Biochemist: Which surface does this 83-residue minibinder cover on its target, the ArnR1-like winged helix-turn-helix domain-containing protein from Methanothrix?

The target sequence is MRARRSKDQIIVEILNICEKGENLTNIVYRSSISFASIKAYLAVLMKNDLLIYQDGSPRIYKTTPKGLAMRDRLEGLHKLMEGLKI

The starting binder is SDFEEFLEALDELYELAKDKLSPREAEELKDQYEITKNGMPPNSPEMLMGLKAMKHMLKHPEKYSAEDIAALFFRMAVDVLMQ

Predicted complex (target, then binder):
């Protein structure tokens, strides 16, 4: 059964998907999140230097070292929230 | 009220973390604090979730770094920005 995803889980998934670089089409496909929502998440992540856009062939989004650290902290936060039954 | 508790916890955690971060990280924390403080809808599910997490961190200060506090603030700011 597919579980409901919180925003922190979605952010963690995107940062994982982009760890070695990934194009937009595959981010949408692998995350199973609408194109509009993905664009909003990518904008927030790039604004905060967690993700970087590399304009090239192919055009890719890649998780920064700061993004990897944030991913790990958000995984811990998610577990905390589950333990508090939120 | 729960919203008053939310604002108090937010202020307390902000003060605990702001001086333990790099200048760039402290600037980001301040932005996220202001976004959350000014934009979190009172009594929303997002506010209540944030309040519970903040109270836990305040109850166990030895378990959570300034960077953990900053991650929570980033997460709460995302809830505001993606309303």
């Amino acid at each position: 059964m597919r579980a409901r995803r919180s925003k922190d889980q979605i952010i963690v998934e995107i940062l994982n998907i982009c760890e070695k670089g990934e194009n937009l089409t595959n981010i949408v496909y692998r995350s199973s999140i609408s194109f509009a929502s993905i664009k909003a998440y990518l904008a927030v992540l790039m604004k905060n230097d967690l993700l970087i856009y590399q304009d090239g062939s192919p055009r890719i989004y890649k998780t920064t070292p700061k993004g990897l650290a944030m991913r790990d902290r958000l995984e811990g936060l998610h577990k905390l929230m589950e333990g508090l039954k939120i | 009220s729960d919203f008053e508790e939310f604002l108090e916890a937010l202020d307390e955690l902000y003060e605990l973390a702001k001086d333990k971060l790099s200048p760039r990280e402290a600037e980001e924390l301040k932005d996220q604090y202001e976004i959350t403080k000014n934009g979190m809808p009172p009594n929303s599910p997002e506010m209540l979730m944030g309040l519970k997490a903040m109270k836990h961190m305040l109850k166990h200060p030895e378990k959570y770094s300034a960077e953990d506090i900053a991650a929570l603030f980033f997460r709460m700011a995302v809830d505001v920005l993606m309303q």

Structural biologist: A mostly helical surface, where hydrophobic target residues such as I11, V44, M70, L77 and M81 are bordered by charged ones, including K7, D8, D49, K66 and R73. The binder meets it mainly through helices 2, 3 and 4. Every structure and binding outcome here is computed, with nothing measured.

Biochemist: With the starting binder as the reference, how does A71W+M82V fare?

Structural biologist: It ranks far worse. In the reference, A71 on helix 4 lies against target R73, and M82 in the following loop touches target A40 and Y41. The mutant has no reliable predicted placement. Tryptophan may be too bulky, but its effect cannot be separated from valine's.

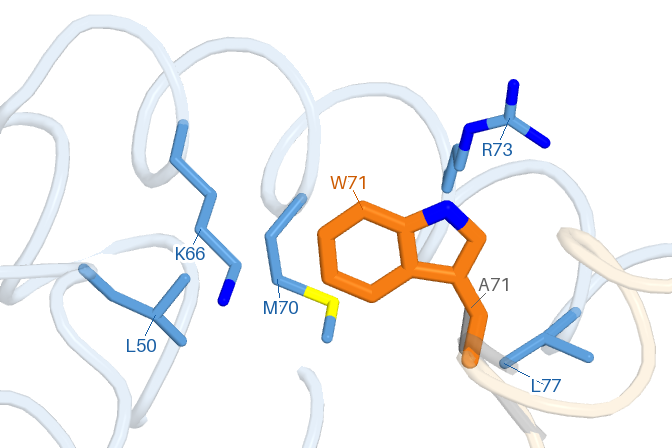
A71W near target M70, R73 and L77, with the old side chain gray, the new one orange and target residues blue. Only one of the repeated predictions is pictured each time, with dashes for its possible hydrogen bonds; some don't hold up in repeat predictions, and the text doesn't count them.

Biochemist: What about H56R+R75P?

Structural biologist: Predicted binding is far weaker. H56 on helix 3 normally meets target L80 and L84, while R75 on helix 4 touches target K7 and L77 and forms a salt bridge with D8. No convincing complex emerges. Proline lacks a backbone amide hydrogen and plausibly disrupts helix 4, though H56R may contribute.

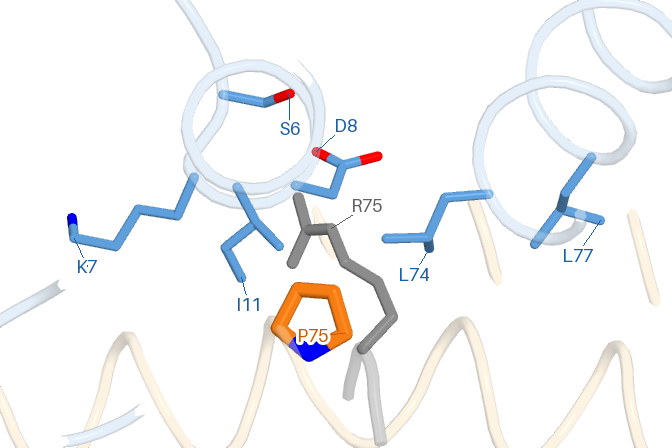
R75P with target K7, D8 and L77.

Biochemist: And F74L+M82W?

Structural biologist: This mutant is much less likely to bind, by the model. F74 on helix 4 nestles among target V44, N48, L50, M70 and L74, and leucine keeps only M70. The tryptophan retains target Y41 and trades A40 for K7, which loses its salt bridge to binder D79. An underfilled pocket and a crowded loop are both possible causes.

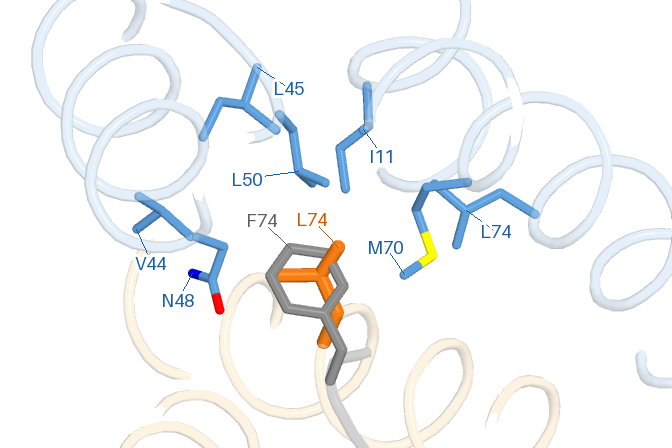
F74L among target V44, N48, L50, M70 and L74.

Biochemist: How does A71Q+M82I compare?

Structural biologist: It ranks far worse. Where alanine meets target R73 and methionine meets target A40 and Y41, the replacements cannot be placed with confidence. Glutamine adds polar bulk and isoleucine is shorter and stiffer than methionine, so either might spoil the fit.

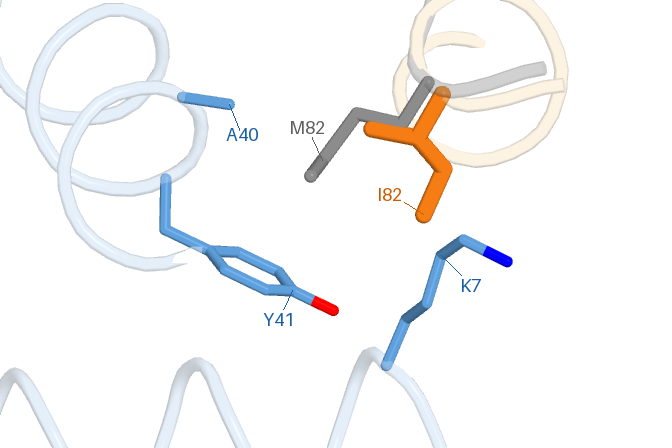
M82I laid onto the reference's pose, beside target K7, A40 and Y41.

Biochemist: What happens with R24E+E67K?

Structural biologist: The pair is predicted to be neutral. Position 24 on helix 2 swaps a salt bridge with target D49 for a repulsion, but no longer puts a positive charge beside target K66, so the effects may cancel. On helix 4, lysine rests against target R73 as glutamate does.

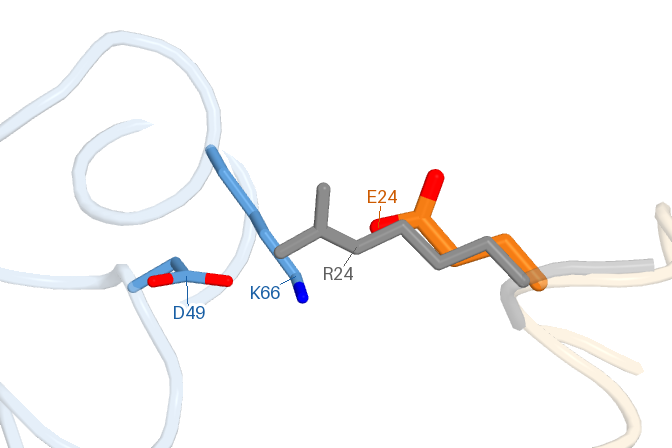
R24E beside target D49 and K66.

Biochemist: What does E28G+F74Q do?

Structural biologist: It is predicted to be strongly deleterious. Glycine removes the helix 2 side chain that pairs with target K66, and glutamine replaces the ring occupying a largely hydrophobic pocket. Both losses could matter, but the bound arrangement is too uncertain to show new contacts.

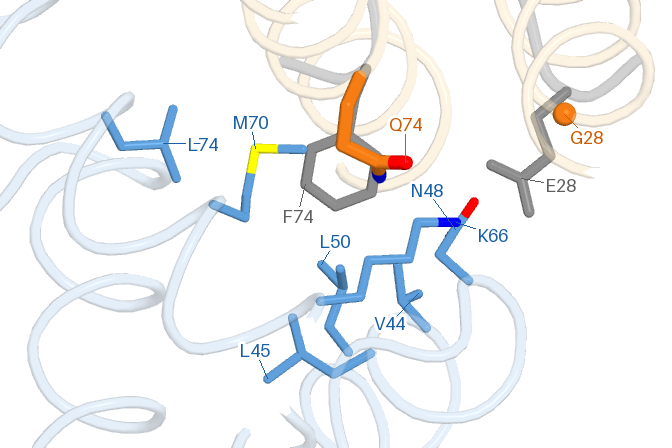
F74Q and E28G with target V44, L50, K66 and M70.

Biochemist: And E28I+R75E?

Structural biologist: Predicted binding is far weaker, with no dependable pose. Neither replacement can keep the original salt bridges, from E28 to target K66 and from R75 to target D8. Glutamate would also bring a negative charge near D8, which presumably repels it.

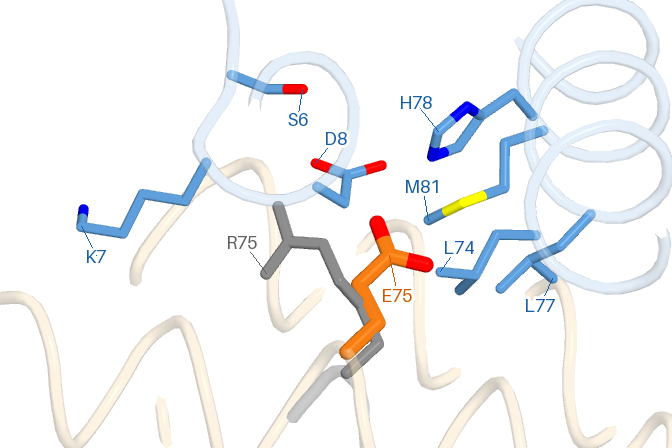
R75E near target K7, D8, L77 and M81.

Biochemist: Where does R24K+F74I land?

Structural biologist: It ranks worse. Lysine only grazes target D49, losing arginine's salt bridge. Isoleucine holds target N48 and M70 but gives up V44, L50 and L74. As with leucine, a smaller aliphatic side chain seems unable to span the space that phenylalanine fills.

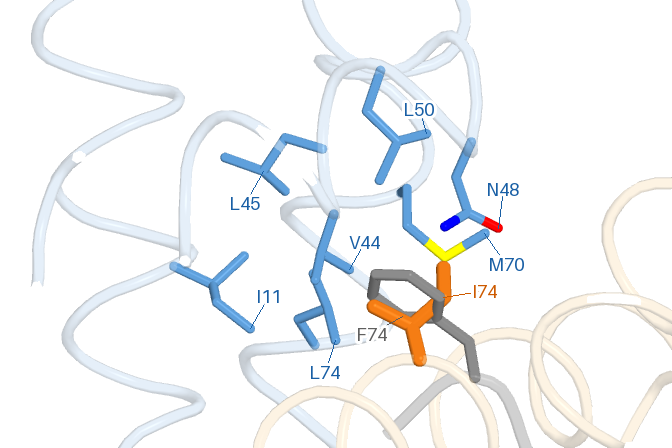
F74I among target V44, N48, L50 and M70.

Biochemist: How about E25D+R75L?

Structural biologist: This one ranks better and becomes the reference. E25 on helix 2 has no steady partner, whereas the shorter aspartate forms a salt bridge with target K66. Leucine gives up the charge pairing with target D8 but still lies against it, and now reaches target M81. The gain could come from the new salt bridge, the hydrophobic contact or both.

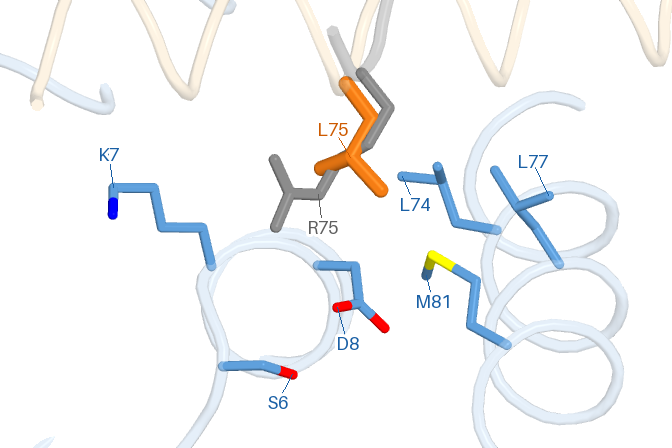
R75L with target D8, L77 and M81.

Biochemist: From there, what does F74Y+L75Y give?

Structural biologist: A mutant far less likely to bind, by the model. In the reference, F74 sits among target I11, V44, N48, L50 and M70, with L75 against target D8 and M81. The tyrosines yield no trustworthy complex. Burying a hydroxyl at 74 may be costly, or a ring may crowd 75.

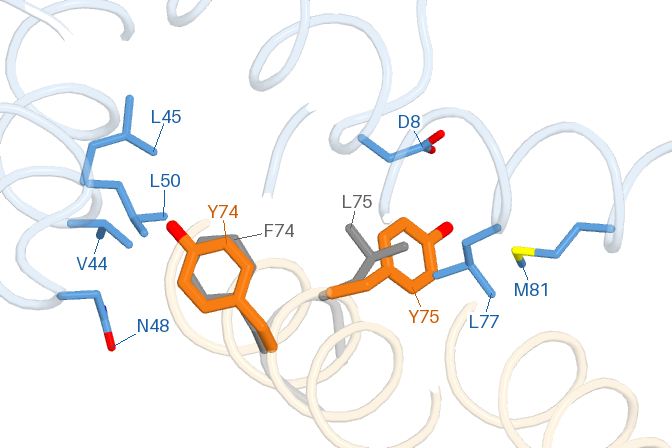
F74Y and L75Y with target D8, V44, L50 and M81.

Biochemist: What about M49W+A71V?

Structural biologist: Predicted binding is weaker. On helix 3, position 49 exchanges target M81 and K85 for I86. Position 71 moves from target M70 to R73, L74 and L77, while binder R24 and D25 lose their salt bridges. The added bulk may shift the binder at the expense of helix 2.

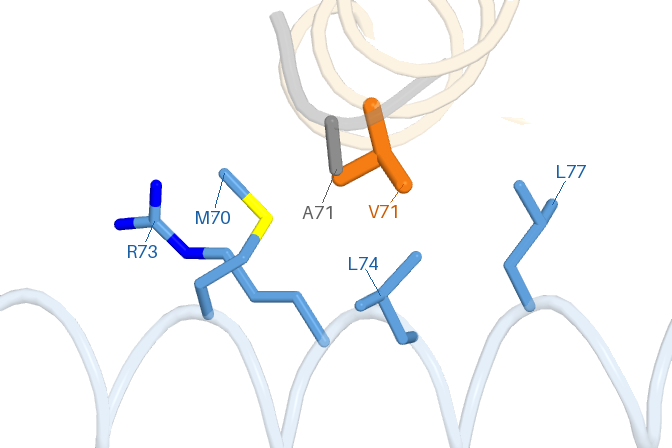
A71V beside target M70, R73, L74 and L77.

Biochemist: And Y64I+L72I?

Structural biologist: It ranks far worse. Y64, in the loop before helix 4, leans on target L80, and isoleucine loses that contact. At 72, isoleucine only skims target L77, where leucine fits closely. Binder D25 also loses its salt bridge. Shape appears to matter here as well as hydrophobicity, though neither substitution is isolated.

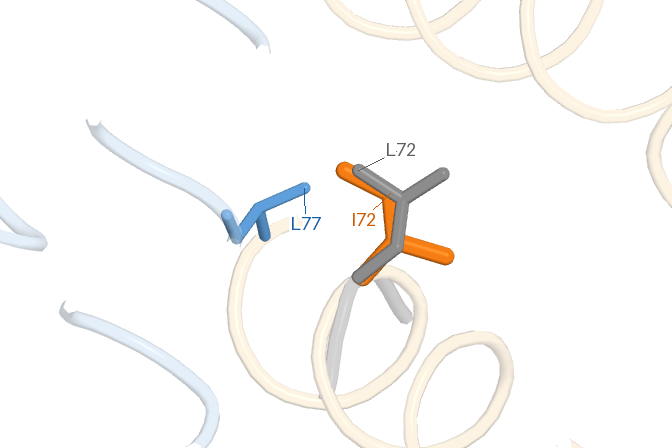
L72I next to target L77.

Biochemist: How does A53V+L75K fare?

Structural biologist: It is predicted to be beneficial, and both substitutions enter the reference. On helix 3, alanine hardly reaches target L84, while valine contacts both L84 and M81. Lysine keeps target D8 and M81 and adds L77. Its long carbon chain may stand in for leucine, with a charge that is tolerable near D8.

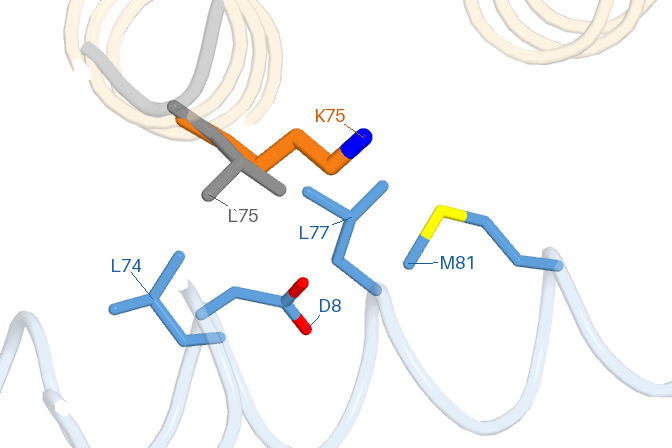
L75K with target D8, L77 and M81.

Biochemist: What follows from Y64H+Q83K?

Structural biologist: Predicted binding is about the same, so the reference stays. Histidine has less contact with target L80 than tyrosine, and the binder's terminal residue only brushes target K7 either way. A new salt bridge from K75 to target D8 may offset the loss.

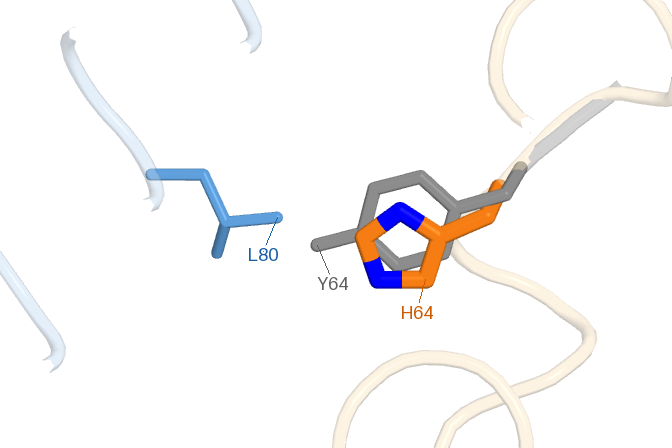
Y64H next to target L80.

Biochemist: And H56Y+D79S?

Structural biologist: The pair is predicted to be neutral and is not kept. Tyrosine covers target L80 and L84 just as histidine does. D79 on helix 4 has only marginal contact with target K7 in this reference, as does serine, so there is probably little to lose.

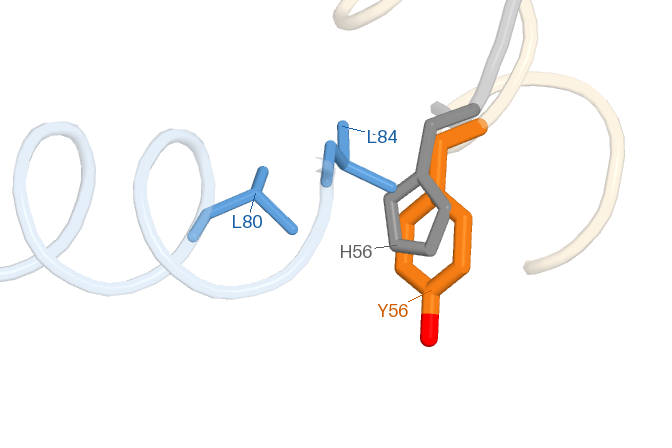
H56Y beside target L80 and L84.

Biochemist: What about V53N+Q83W?

Structural biologist: It ranks far worse. Asparagine keeps target M81 but loses L84, and binder K75 leaves target L77 and M81 while pairing with D8. Tryptophan, like glutamine, scarcely meets target K7. That suggests a polar group in the hydrophobic patch is the larger problem, without proving it.

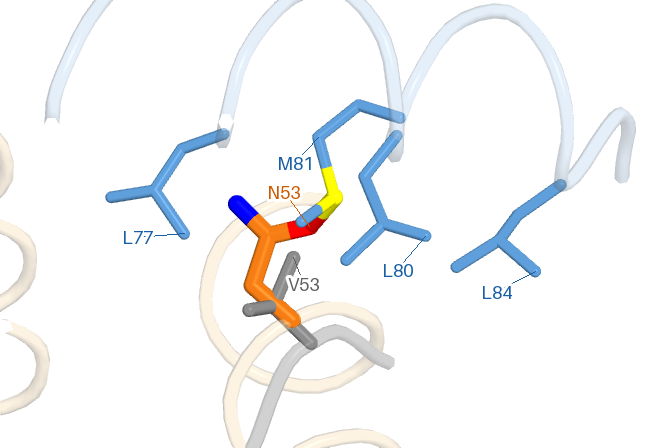
V53N among target L77, L80, M81 and L84.

Biochemist: How does E28H+K75L compare?

Structural biologist: Predicted binding is stronger, making this the reference. E28 pairs with target K66 but also sits near the negative D49. Histidine instead rests on target N48 and D49, plausibly relieving repulsion. Leucine keeps lysine's contacts with target D8, L77 and M81 without carrying a charge, which may also help.

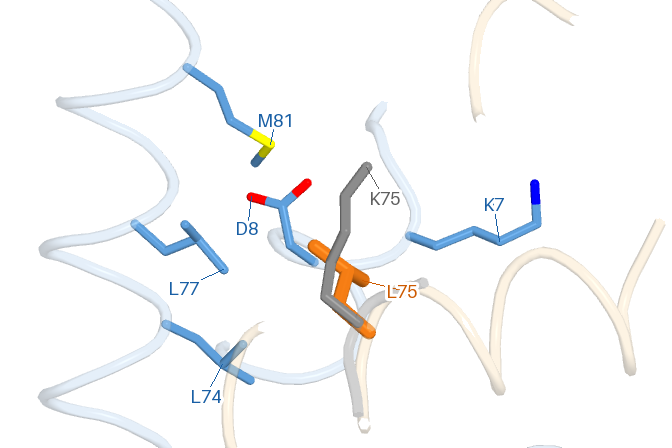
K75L with target D8, L77 and M81.

Biochemist: What does V53A+D68N do?

Structural biologist: It makes binding less likely, by the model. Valine now lightly touches target L77, L80, M81 and L84, and alanine grazes only L80 and L84. On helix 4, asparagine loses D68's salt bridge to target R73, and binder S65 loses its hydrogen bond to that arginine. Either region could account for the drop.

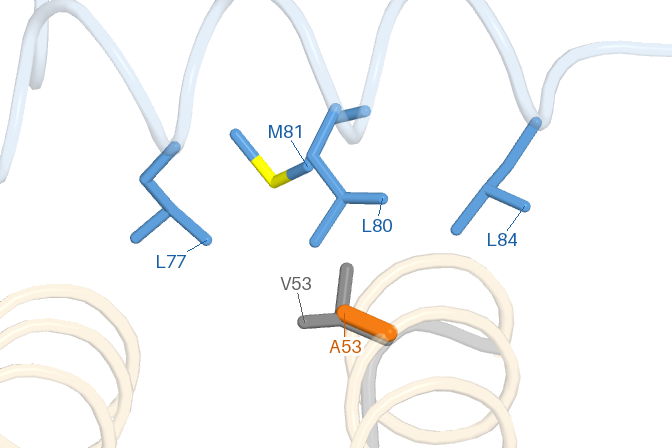
V53A among target L77, L80, M81 and L84.

Biochemist: And A71I+L75A?

Structural biologist: It is predicted to be strongly deleterious. Isoleucine adds target L74 and L77 to alanine's M70 and R73, but the shortened residue 75 loses target D8 and M81 and hardly reaches L77. Binder F74 and V78 also lose target I11. Extra contact at 71 apparently cannot make up for those losses, and may help cause them.

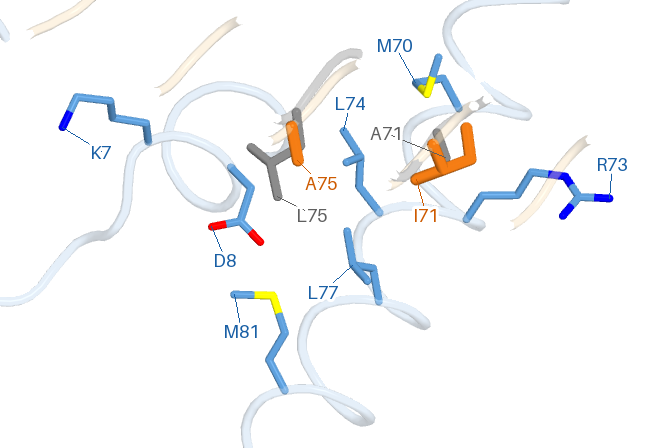
A71I and L75A with target D8, M70, R73, L77 and M81.

Biochemist: Which design ranks best overall?

Structural biologist: The one carrying E25D+E28H+A53V+R75L. It ranks far better than the start, and its interface is predicted with confidence.

Its sequence is SDFEEFLEALDELYELAKDKLSPRDAEHLKDQYEITKNGMPPNSPEMLMGLKVMKHMLKHPEKYSAEDIAALFFLMAVDVLMQ

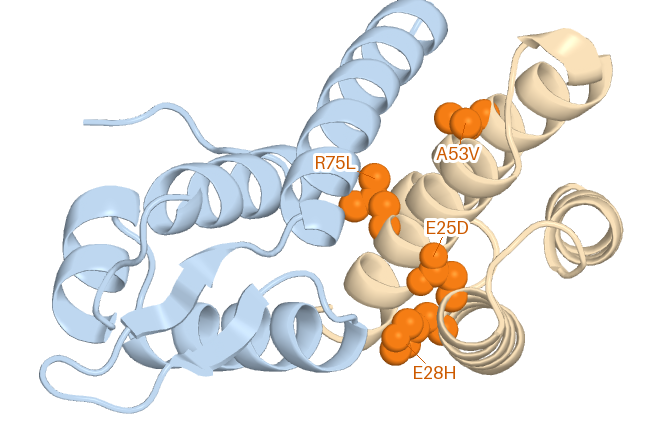
The whole final complex, with the target pale blue, the binder pale orange and side chains that differ from the start as orange spheres.

Biochemist: So what does this target want from a binder?

Structural biologist: The predictions favor a closely fitted hydrophobic face on helix 4: phenylalanine at 74 for the target pocket around V44, L50 and M70, leucine at 72 against target L77, and a small alanine at 71. Position 75 suits leucine, or lysine's long chain, reaching target M81. Valine at 53, a ring at 64 and methionines at 49 and 82 extend that face.

Around the edge, they favor aspartates at 25 and 68 facing target K66 and R73, and histidine at 28 beside target D49. Binder positions 56, 67 and 79 appear more tolerant.

They disfavor bulk at 71, smaller or more polar residues at 74, asparagine at 53, and proline, glutamate, tyrosine or alanine at 75. Because the substitutions come in pairs, each single-position preference remains an inference.